Side-chain swaps in an antibody Fv against THEM4

The only tryptophan in the target sequence sits on a strand beside an acidic loop, and both lie under the starting antibody's light chain. The target is the acyl-coenzyme A thioesterase THEM4 from Clostridia. Every structure and outcome here is a computed prediction, with no experiment behind it.

Target: MEFLYDHMGFACGEQNPQGLHLKFETNGEKVWSTFTPKPEHQGYPGLMHGGLITTVMDEVMARCVNLLGFHGVTARMELRFREGIPIGETIKVEASIVNARKTIVDLEANTYLSNGKLAAEAKARFMVIGKIEEDKKFMNSNNGVKN

Starting Fv: VH: QVQLQQSGADLVRPGASVKLSCTASGFTFNNFFLHWVKQRPEQGLEWIGRIFLSIGVTKYAPKFQDKATLTADTSSNTAYLQLSSLTSEDTAVYYCGRLNDKDSWGQGTTLTVSS VL: DIVMTQSQKLMSTSVGDRVSITCKASQIIFRSLAWYQQKPGQSPKPLIYLASTRHTGVPDRFTGSGSGTDFTLTINNVQSDDLADYFCLQSFELPSTFGAGTKLELK

Structure prediction before any mutation:
Amino acid sequence: MEFLYDHMGFACGEQNPQGLHLKFETNGEKVWSTFTPKPEHQGYPGLMHGGLITTVMDEVMARCVNLLGFHGVTARMELRFREGIPIGETIKVEASIVNARKTIVDLEANTYLSNGKLAAEAKARFMVIGKIEEDKKFMNSNNGVKN
Amino acid sequence: QVQLQQSGADLVRPGASVKLSCTASGFTFNNFFLHWVKQRPEQGLEWIGRIFLSIGVTKYAPKFQDKATLTADTSSNTAYLQLSSLTSEDTAVYYCGRLNDKDSWGQGTTLTVSS
Amino acid sequence: DIVMTQSQKLMSTSVGDRVSITCKASQIIFRSLAWYQQKPGQSPKPLIYLASTRHTGVPDRFTGSGSGTDFTLTINNVQSDDLADYFCLQSFELPSTFGAGTKLELK
Repeated sequence: MEFLYDHMGFACGEQNPQGLHLKFETNGEKVWSTFTPKPEHQGYPGLMHGGLITTVMDEVMARCVNLLGFHGVTARMELRFREGIPIGETIKVEASIVNARKTIVDLEANTYLSNGKLAAEAKARFMVIGKIEEDKKFMNSNNGVKN
Repeated sequence: QVQLQQSGADLVRPGASVKLSCTASGFTFNNFFLHWVKQRPEQGLEWIGRIFLSIGVTKYAPKFQDKATLTADTSSNTAYLQLSSLTSEDTAVYYCGRLNDKDSWGQGTTLTVSS
Repeated sequence: DIVMTQSQKLMSTSVGDRVSITCKASQIIFRSLAWYQQKPGQSPKPLIYLASTRHTGVPDRFTGSGSGTDFTLTINNVQSDDLADYFCLQSFELPSTFGAGTKLELK
């Protein structure tokens, strides 16, 4: 599965020294990522910042749009935080497509603690802005040449 | 929870086309990927392609790009695999299924291409 | 295309044994690997996804391990019902590709 990665993106950019460096895995229908928050990712002392939980879930949902061969931007997102995520706790984020139309993809995501407990959940609507092939020169080029 | 019923065995002549069907029951037939897989004893399992049922977006393995056409009819809860310009190499069992769900593969359709 | 290699085509075992079936990818696929079981005359049945996560209802005597290029399906306490063909599937990139399969049979 070809996911869009950019070089300097905060969530998945490999070259961003401040970034989260997320990697994605799939079975062809859902997308997963894991992440272990460090002390610099805390909001309330000892707990992962809720905004960063949101960023991770948004990014995994965006990779589900890639499963359709599209990329898009987040138009709307709703989150529910159920458990604090301790610093050092490896979380697993799972996302899947709930509904798709020509220009809109509705997604859901869940974040699990290492013991399987649900820590957060999200629903989002993405607006499709292009096909991956048309934008891969802009976002992620293997030969490094841009037109 | 997904039950997929495939069309019955078919015997066809070389050069013809055939349209195999896969009908879903027990769920809303629209918002998931449906995959098609070819199986021959000597060649094993080969992924043909997939379709996202609600909007008809398809992806094909390069080997099947000019052989297979995937379509879906959500009003009848039926997906189709059309195979064109049939040869003896197309003799196989064809499955439809969902890769990430338990018991979500059809029973298979045996296609025999013979003169 | 990513080639998935199952080096053993046939493995003989006895009820109660522990069996390990291997699968090697021609390039790094991280954990984007699934295991399937197929009995004669039946469609494939998913066992494991993401290299090590069992599908609901799969007995815990089936375990998956590995990442990168080398993967293993281990069956502990083999039952007569476990005699089947086993194959791996990568979903890291299209086209998704299967291993050729490993047949598990009684001695």

Binder residues are marked HC (heavy chain) or LC (light chain), and unmarked residues belong to the target. Numbering is sequential along each chain. Each design is made from, and compared with, the best so far, called the incumbent.

1. The design puts leucine in place of HC Ser54, tryptophan in place of HC Leu99 and isoleucine in place of LC Leu50. The serine hydrogen-bonds to the Ala100 backbone, HC Leu99 has no stable partner, and LC Leu50 rests on Glu25 and Trp32. The calculation strongly disfavors it. No reliable binding mode emerges, so contacts cannot single out a cause.

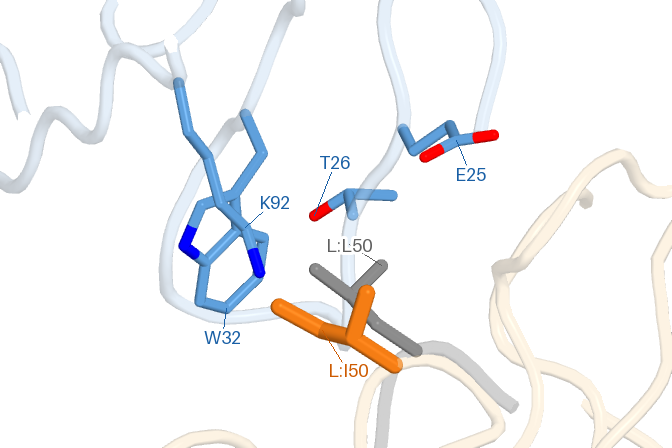
Isoleucine in place of LC Leu50, overlaid on the earlier pose near Glu25 and Trp32, with the old side chain gray, the new one orange and target residues blue. These views use one predicted model apiece and draw its polar contacts as dashes; a bond that most other predictions lack is treated as absent in the text.

2. Arginine goes in place of LC Phe30, which lies against Glu25. In CDR-L3, tyrosine in place of LC Phe92 and glycine in place of LC Glu93 change residues that graze the target's N-terminus. The set is strongly favored and becomes the incumbent. The arginine contacts Lys23 and forms a salt bridge with Glu25, while the tyrosine leans on Met1. Pairing a positive charge with the acidic loop plausibly helps, though no swap is isolated.

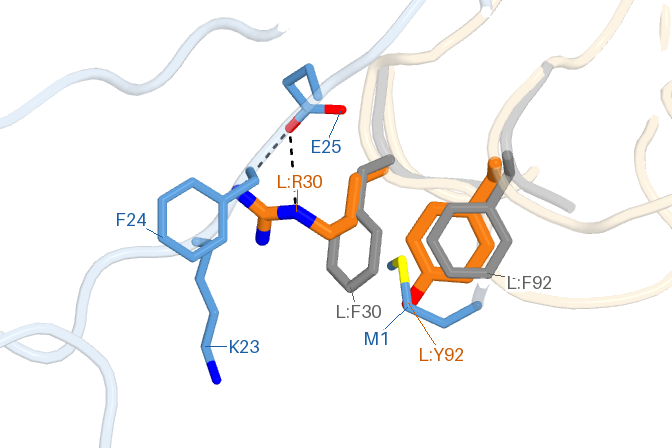
Arginine in place of LC Phe30 and tyrosine in place of LC Phe92, near Met1, Lys23 and Glu25.

3. Here we have isoleucine in place of HC Arg50 and alanine in place of LC Thr53. The CDR-H2 arginine pairs with Glu2 and hydrogen-bonds to the Leu67 backbone, whereas the threonine only brushes Lys92. This is heavily disfavored. The complex cannot be modelled with confidence, perhaps because isoleucine can make neither polar interaction.

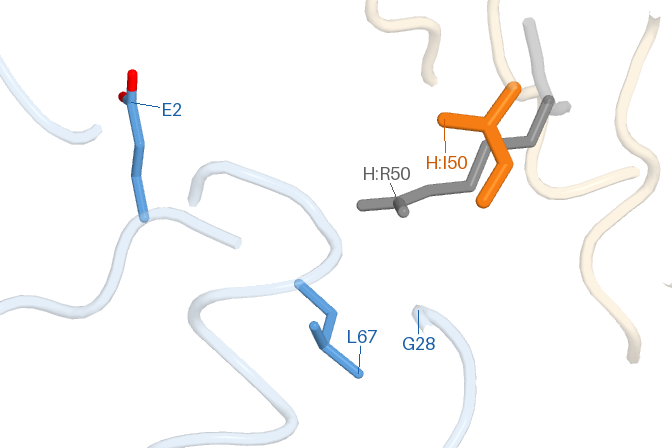
Isoleucine in place of HC Arg50, with Glu2, Gly28 and Leu67.

4. Alanine goes in place of both HC Phe33 and LC Arg30, and isoleucine in place of LC Ser32. The phenylalanine covers Glu29, Leu67, Leu68 and Ile97, the arginine pairs with Glu25, and the serine hydrogen-bonds to the Thr26 backbone. The calculation disfavors this by a wide margin and finds no dependable pose. Stripping hydrophobic and polar contacts together probably costs too much.

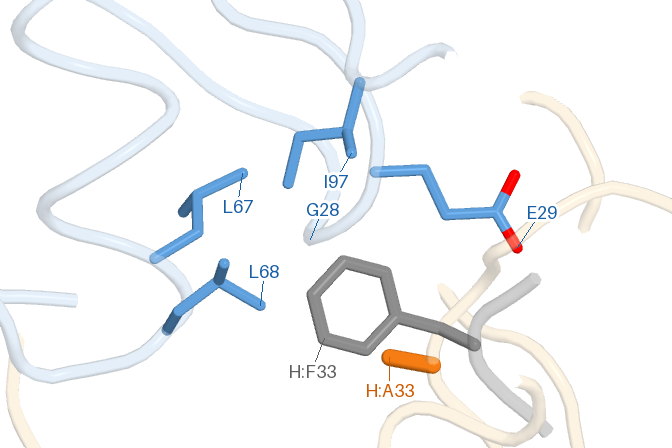
Alanine in place of HC Phe33, among Glu29, Leu67, Leu68 and Ile97.

5. The swaps are proline in place of HC Thr28, threonine in place of LC Arg30 and arginine in place of LC Tyr92. The old threonine has no lasting contact, the arginine meets Lys23 and Glu25, and the tyrosine meets Met1. The design is disfavored. LC Thr30 offers Glu25 a hydrogen bond without a matching charge, and LC Arg92 only skims Met1 and Phe24. Either change could account for the drop.

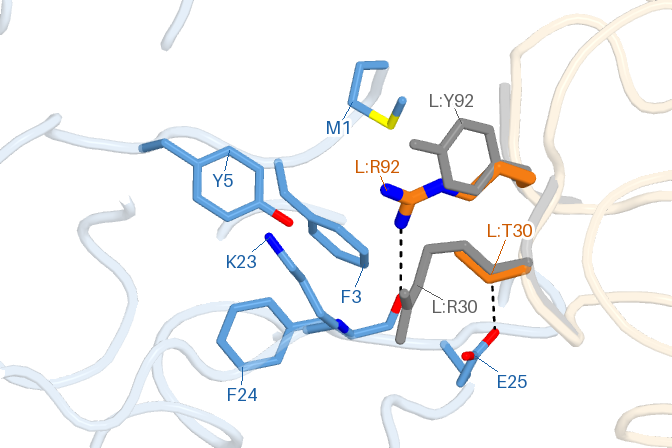
Threonine in place of LC Arg30 and arginine in place of LC Tyr92, near Met1, Phe24 and Glu25.

6. This design has isoleucine in place of LC Arg30, asparagine in place of LC Ser32 and tyrosine in place of LC Ser91. The old residues line the target loop from Glu25 to Asn27. It is strongly disfavored. The Fv shifts, the isoleucine has no steady partner, and the Thr26 hydrogen bond disappears. The tyrosine still meets Asn27, but its bulk may displace its neighbors.

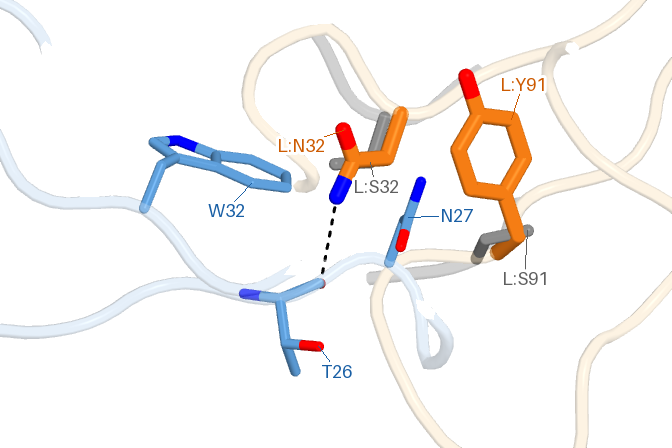
Tyrosine in place of LC Ser91 and asparagine in place of LC Ser32 near Thr26 and Asn27, with the old binder overlaid on the new pose.

7. Tyrosine goes in place of HC Phe52, glutamine in place of HC Asn100 and asparagine in place of LC Ser32. The phenylalanine sits on Leu68, Ile97 and Ala100, and the other two hydrogen-bond to the Asn27 and Thr26 backbones, respectively. The calculation sharply disfavors the trio. Both bonds survive, but the ring loses Ile97 and HC Arg50 loses its Glu2 salt bridge. A hydroxyl may be a poor fit for that nonpolar patch.

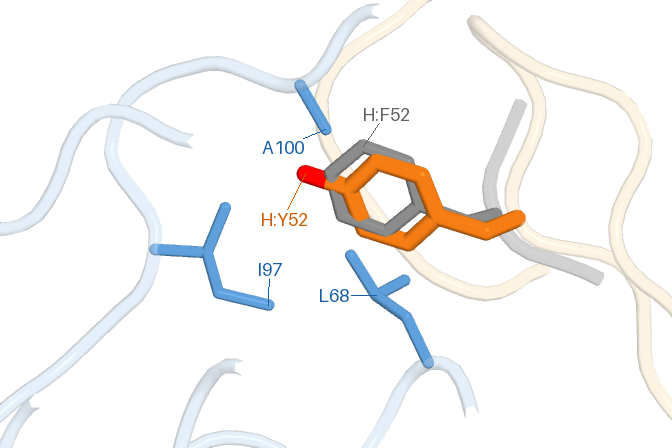
Tyrosine in place of HC Phe52, with Leu68, Ile97 and Ala100.

8. Next come isoleucine in place of LC Arg30, glutamate in place of LC Ser32 and serine in place of LC Gly93. The originals respectively hold Glu25, bond to Thr26 and graze Met1. The result is heavily disfavored, with no trustworthy pose. Removing a positive charge and adding a negative one likely works against the acidic loop.

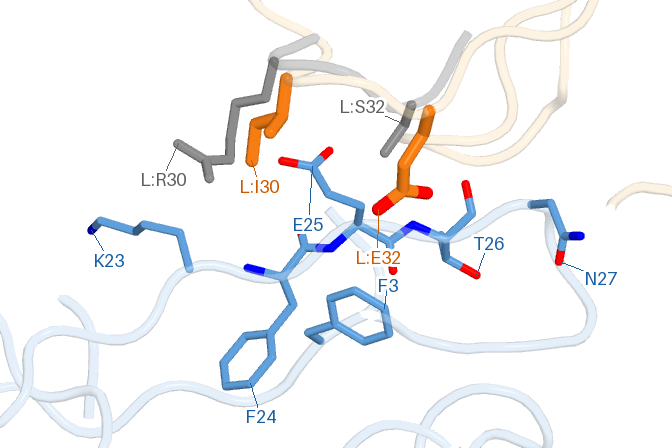
Glutamate in place of LC Ser32 and isoleucine in place of LC Arg30, overlaid on the earlier pose near Glu25 and Thr26.

9. Serine goes in place of HC Asn100, valine in place of LC Ser91 and arginine in place of LC Pro95. The CDR-H3 asparagine contacts Asn27 and Glu29, LC Ser91 lies on Thr26 and Asn27, and the proline has no regular partner. The calculation favors this design, making it the incumbent. HC Ser100 hydrogen-bonds to Glu29, HC Arg98 regains a salt bridge there, and the valine meets Asn27 and Gly28. LC Arg95 makes no stable contact, so better pairing around Glu29 is a plausible explanation.

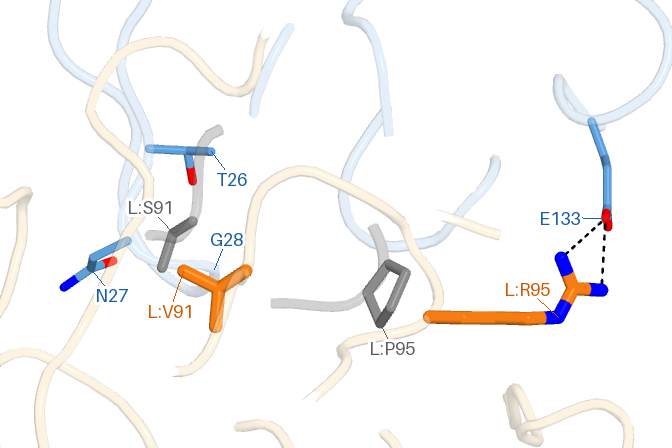
Valine in place of LC Ser91 and arginine in place of LC Pro95, with Asn27, Gly28 and Glu133.

10. The swaps are arginine in place of HC Ile55, isoleucine in place of LC Ser32 and phenylalanine in place of LC Leu94. HC Ile55 touches Phe70, Ala100 and Arg101, the serine bonds to Thr26, and the leucine touches Met1, Leu67 and Gly69. They are strongly disfavored. No convincing complex forms, so repulsion from Arg101 and loss of the serine hydroxyl are only guesses at why.

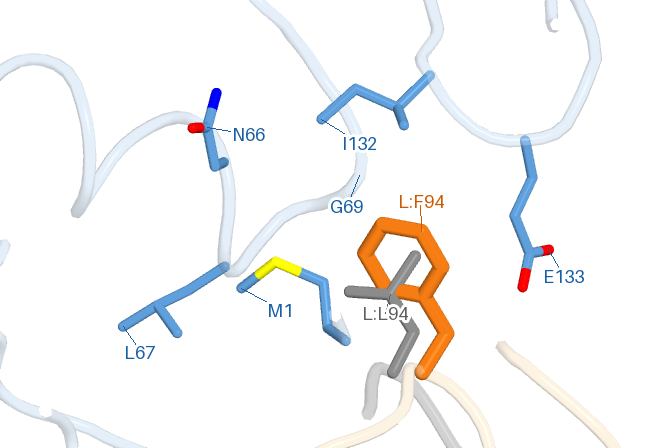
Phenylalanine in place of LC Leu94, near Met1, Leu67 and Gly69.

11. Within CDR-L3, serine goes in place of LC Val91, which contacts Asn27 and Gly28, and tryptophan in place of LC Gly93, which scarcely reaches Met1. The pair is favored and takes over as incumbent. The indole nestles among Phe3, Phe24, Thr26, Val31, Arg63 and Leu67, while the serine makes a backbone-to-backbone hydrogen bond with Gly28. Filling this largely hydrophobic pocket is the likely benefit.

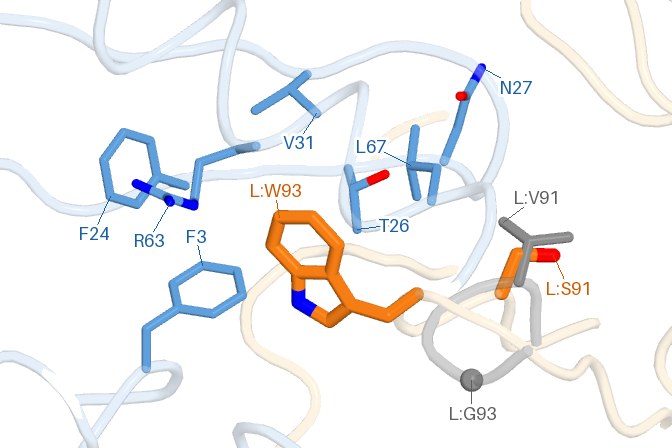
Tryptophan in place of LC Gly93 and serine in place of LC Val91, with Phe3, Phe24, Asn27, Val31 and Leu67.

12. This design puts alanine in place of HC Ser54, phenylalanine in place of LC Tyr92 and glycine in place of LC Trp93. The serine bonds to Ala100, the tyrosine brushes Glu2 and Thr26, and the tryptophan fills the pocket. The calculation disfavors it. LC Phe92 gains a backbone hydrogen bond with Met1, but the pocket contacts, the Ala100 bond and the salt bridge from LC Arg30 to Glu25 are lost. That supports a role for the indole without isolating it.

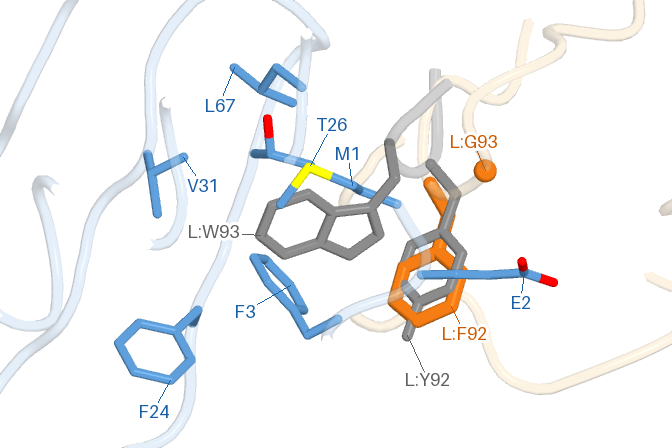
Glycine in place of LC Trp93 and phenylalanine in place of LC Tyr92, near Met1, Phe3, Phe24 and Leu67.

13. Histidine goes in place of HC Asn30, phenylalanine in place of LC Arg30 and asparagine in place of LC Ser32. HC Asn30 skims Val98 and Asn99, the arginine engages Glu25 and the Phe24 backbone, and the serine holds Thr26. The combination is strongly disfavored. The Thr26 bond persists, but the Fv moves and neither new ring finds a lasting partner. Losing the charge pair may loosen this edge of the interface.

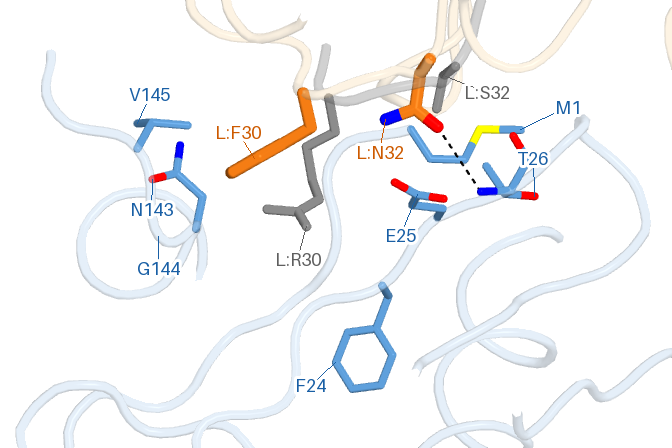
Phenylalanine in place of LC Arg30 and asparagine in place of LC Ser32, near Phe24, Glu25 and Thr26.

14. Glycine goes in place of HC Asn31, and aspartate in place of both HC Phe52 and LC Ser32. The asparagine grazes Ile97 and Val98, the ring covers Leu68, Ile97 and Ala100, and the serine bonds to Thr26. The calculation heavily disfavors this and leaves the pose uncertain. Carboxylates probably suit neither the hydrophobic patch nor the acidic loop.

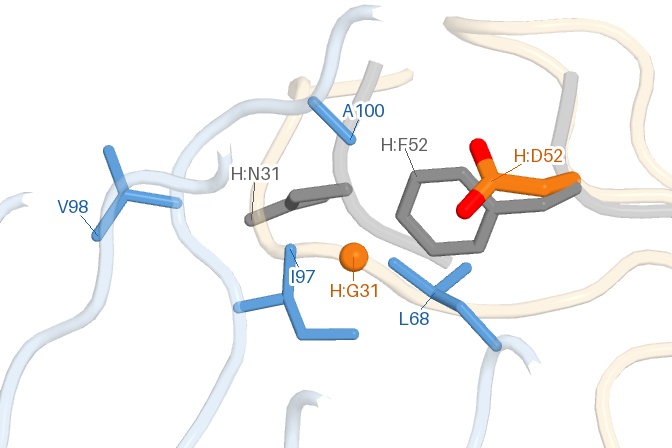
Aspartate in place of HC Phe52 and glycine in place of HC Asn31, overlaid on the earlier pose near Leu68, Ile97, Val98 and Ala100.

Design 11 is the best overall, strongly favored over the start and with a confidently predicted interface. It carries HC Ser100, LC Arg30, LC Tyr92, LC Trp93 and LC Arg95, with the original LC Ser91 restored.

Final Fv: VH: QVQLQQSGADLVRPGASVKLSCTASGFTFNNFFLHWVKQRPEQGLEWIGRIFLSIGVTKYAPKFQDKATLTADTSSNTAYLQLSSLTSEDTAVYYCGRLSDKDSWGQGTTLTVSS VL: DIVMTQSQKLMSTSVGDRVSITCKASQIIRRSLAWYQQKPGQSPKPLIYLASTRHTGVPDRFTGSGSGTDFTLTINNVQSDDLADYFCLQSYWLRSTFGAGTKLELK

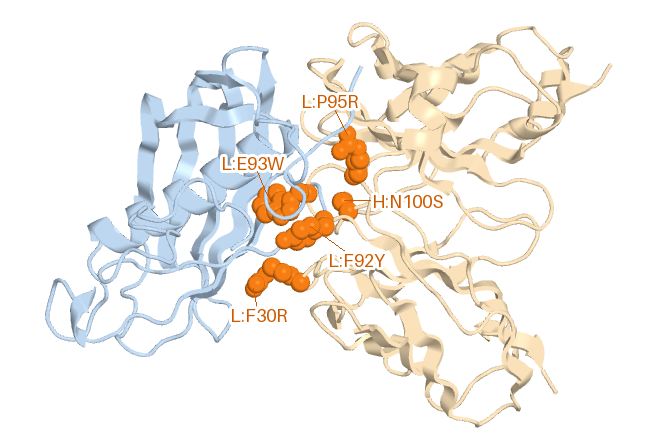
The whole final complex, with the target pale blue, the binder pale orange and side chains that differ from the start as orange spheres.

Along the acidic loop, the predictions favor positive charges and small hydrogen-bonding side chains: LC Arg30 for Glu25, LC Ser32 for the Thr26 backbone, and HC Arg98 with HC Ser100 for Glu29. On the nonpolar surfaces they favor aromatics: LC Trp93 in the pocket by Phe24, HC Phe33 on Leu67 and Leu68, and HC Phe52 on Leu68 and Ile97. HC Arg50 and HC Ser54 add hydrogen bonds to the target backbone.

The predictions argue against adding acids near the loop, removing LC Arg30 or HC Arg50, and making those aromatics smaller or more polar. Every design that enlarges LC Ser32 is also strongly disfavored, though always alongside other swaps. Because no swap is tested alone, all these preferences remain inferences.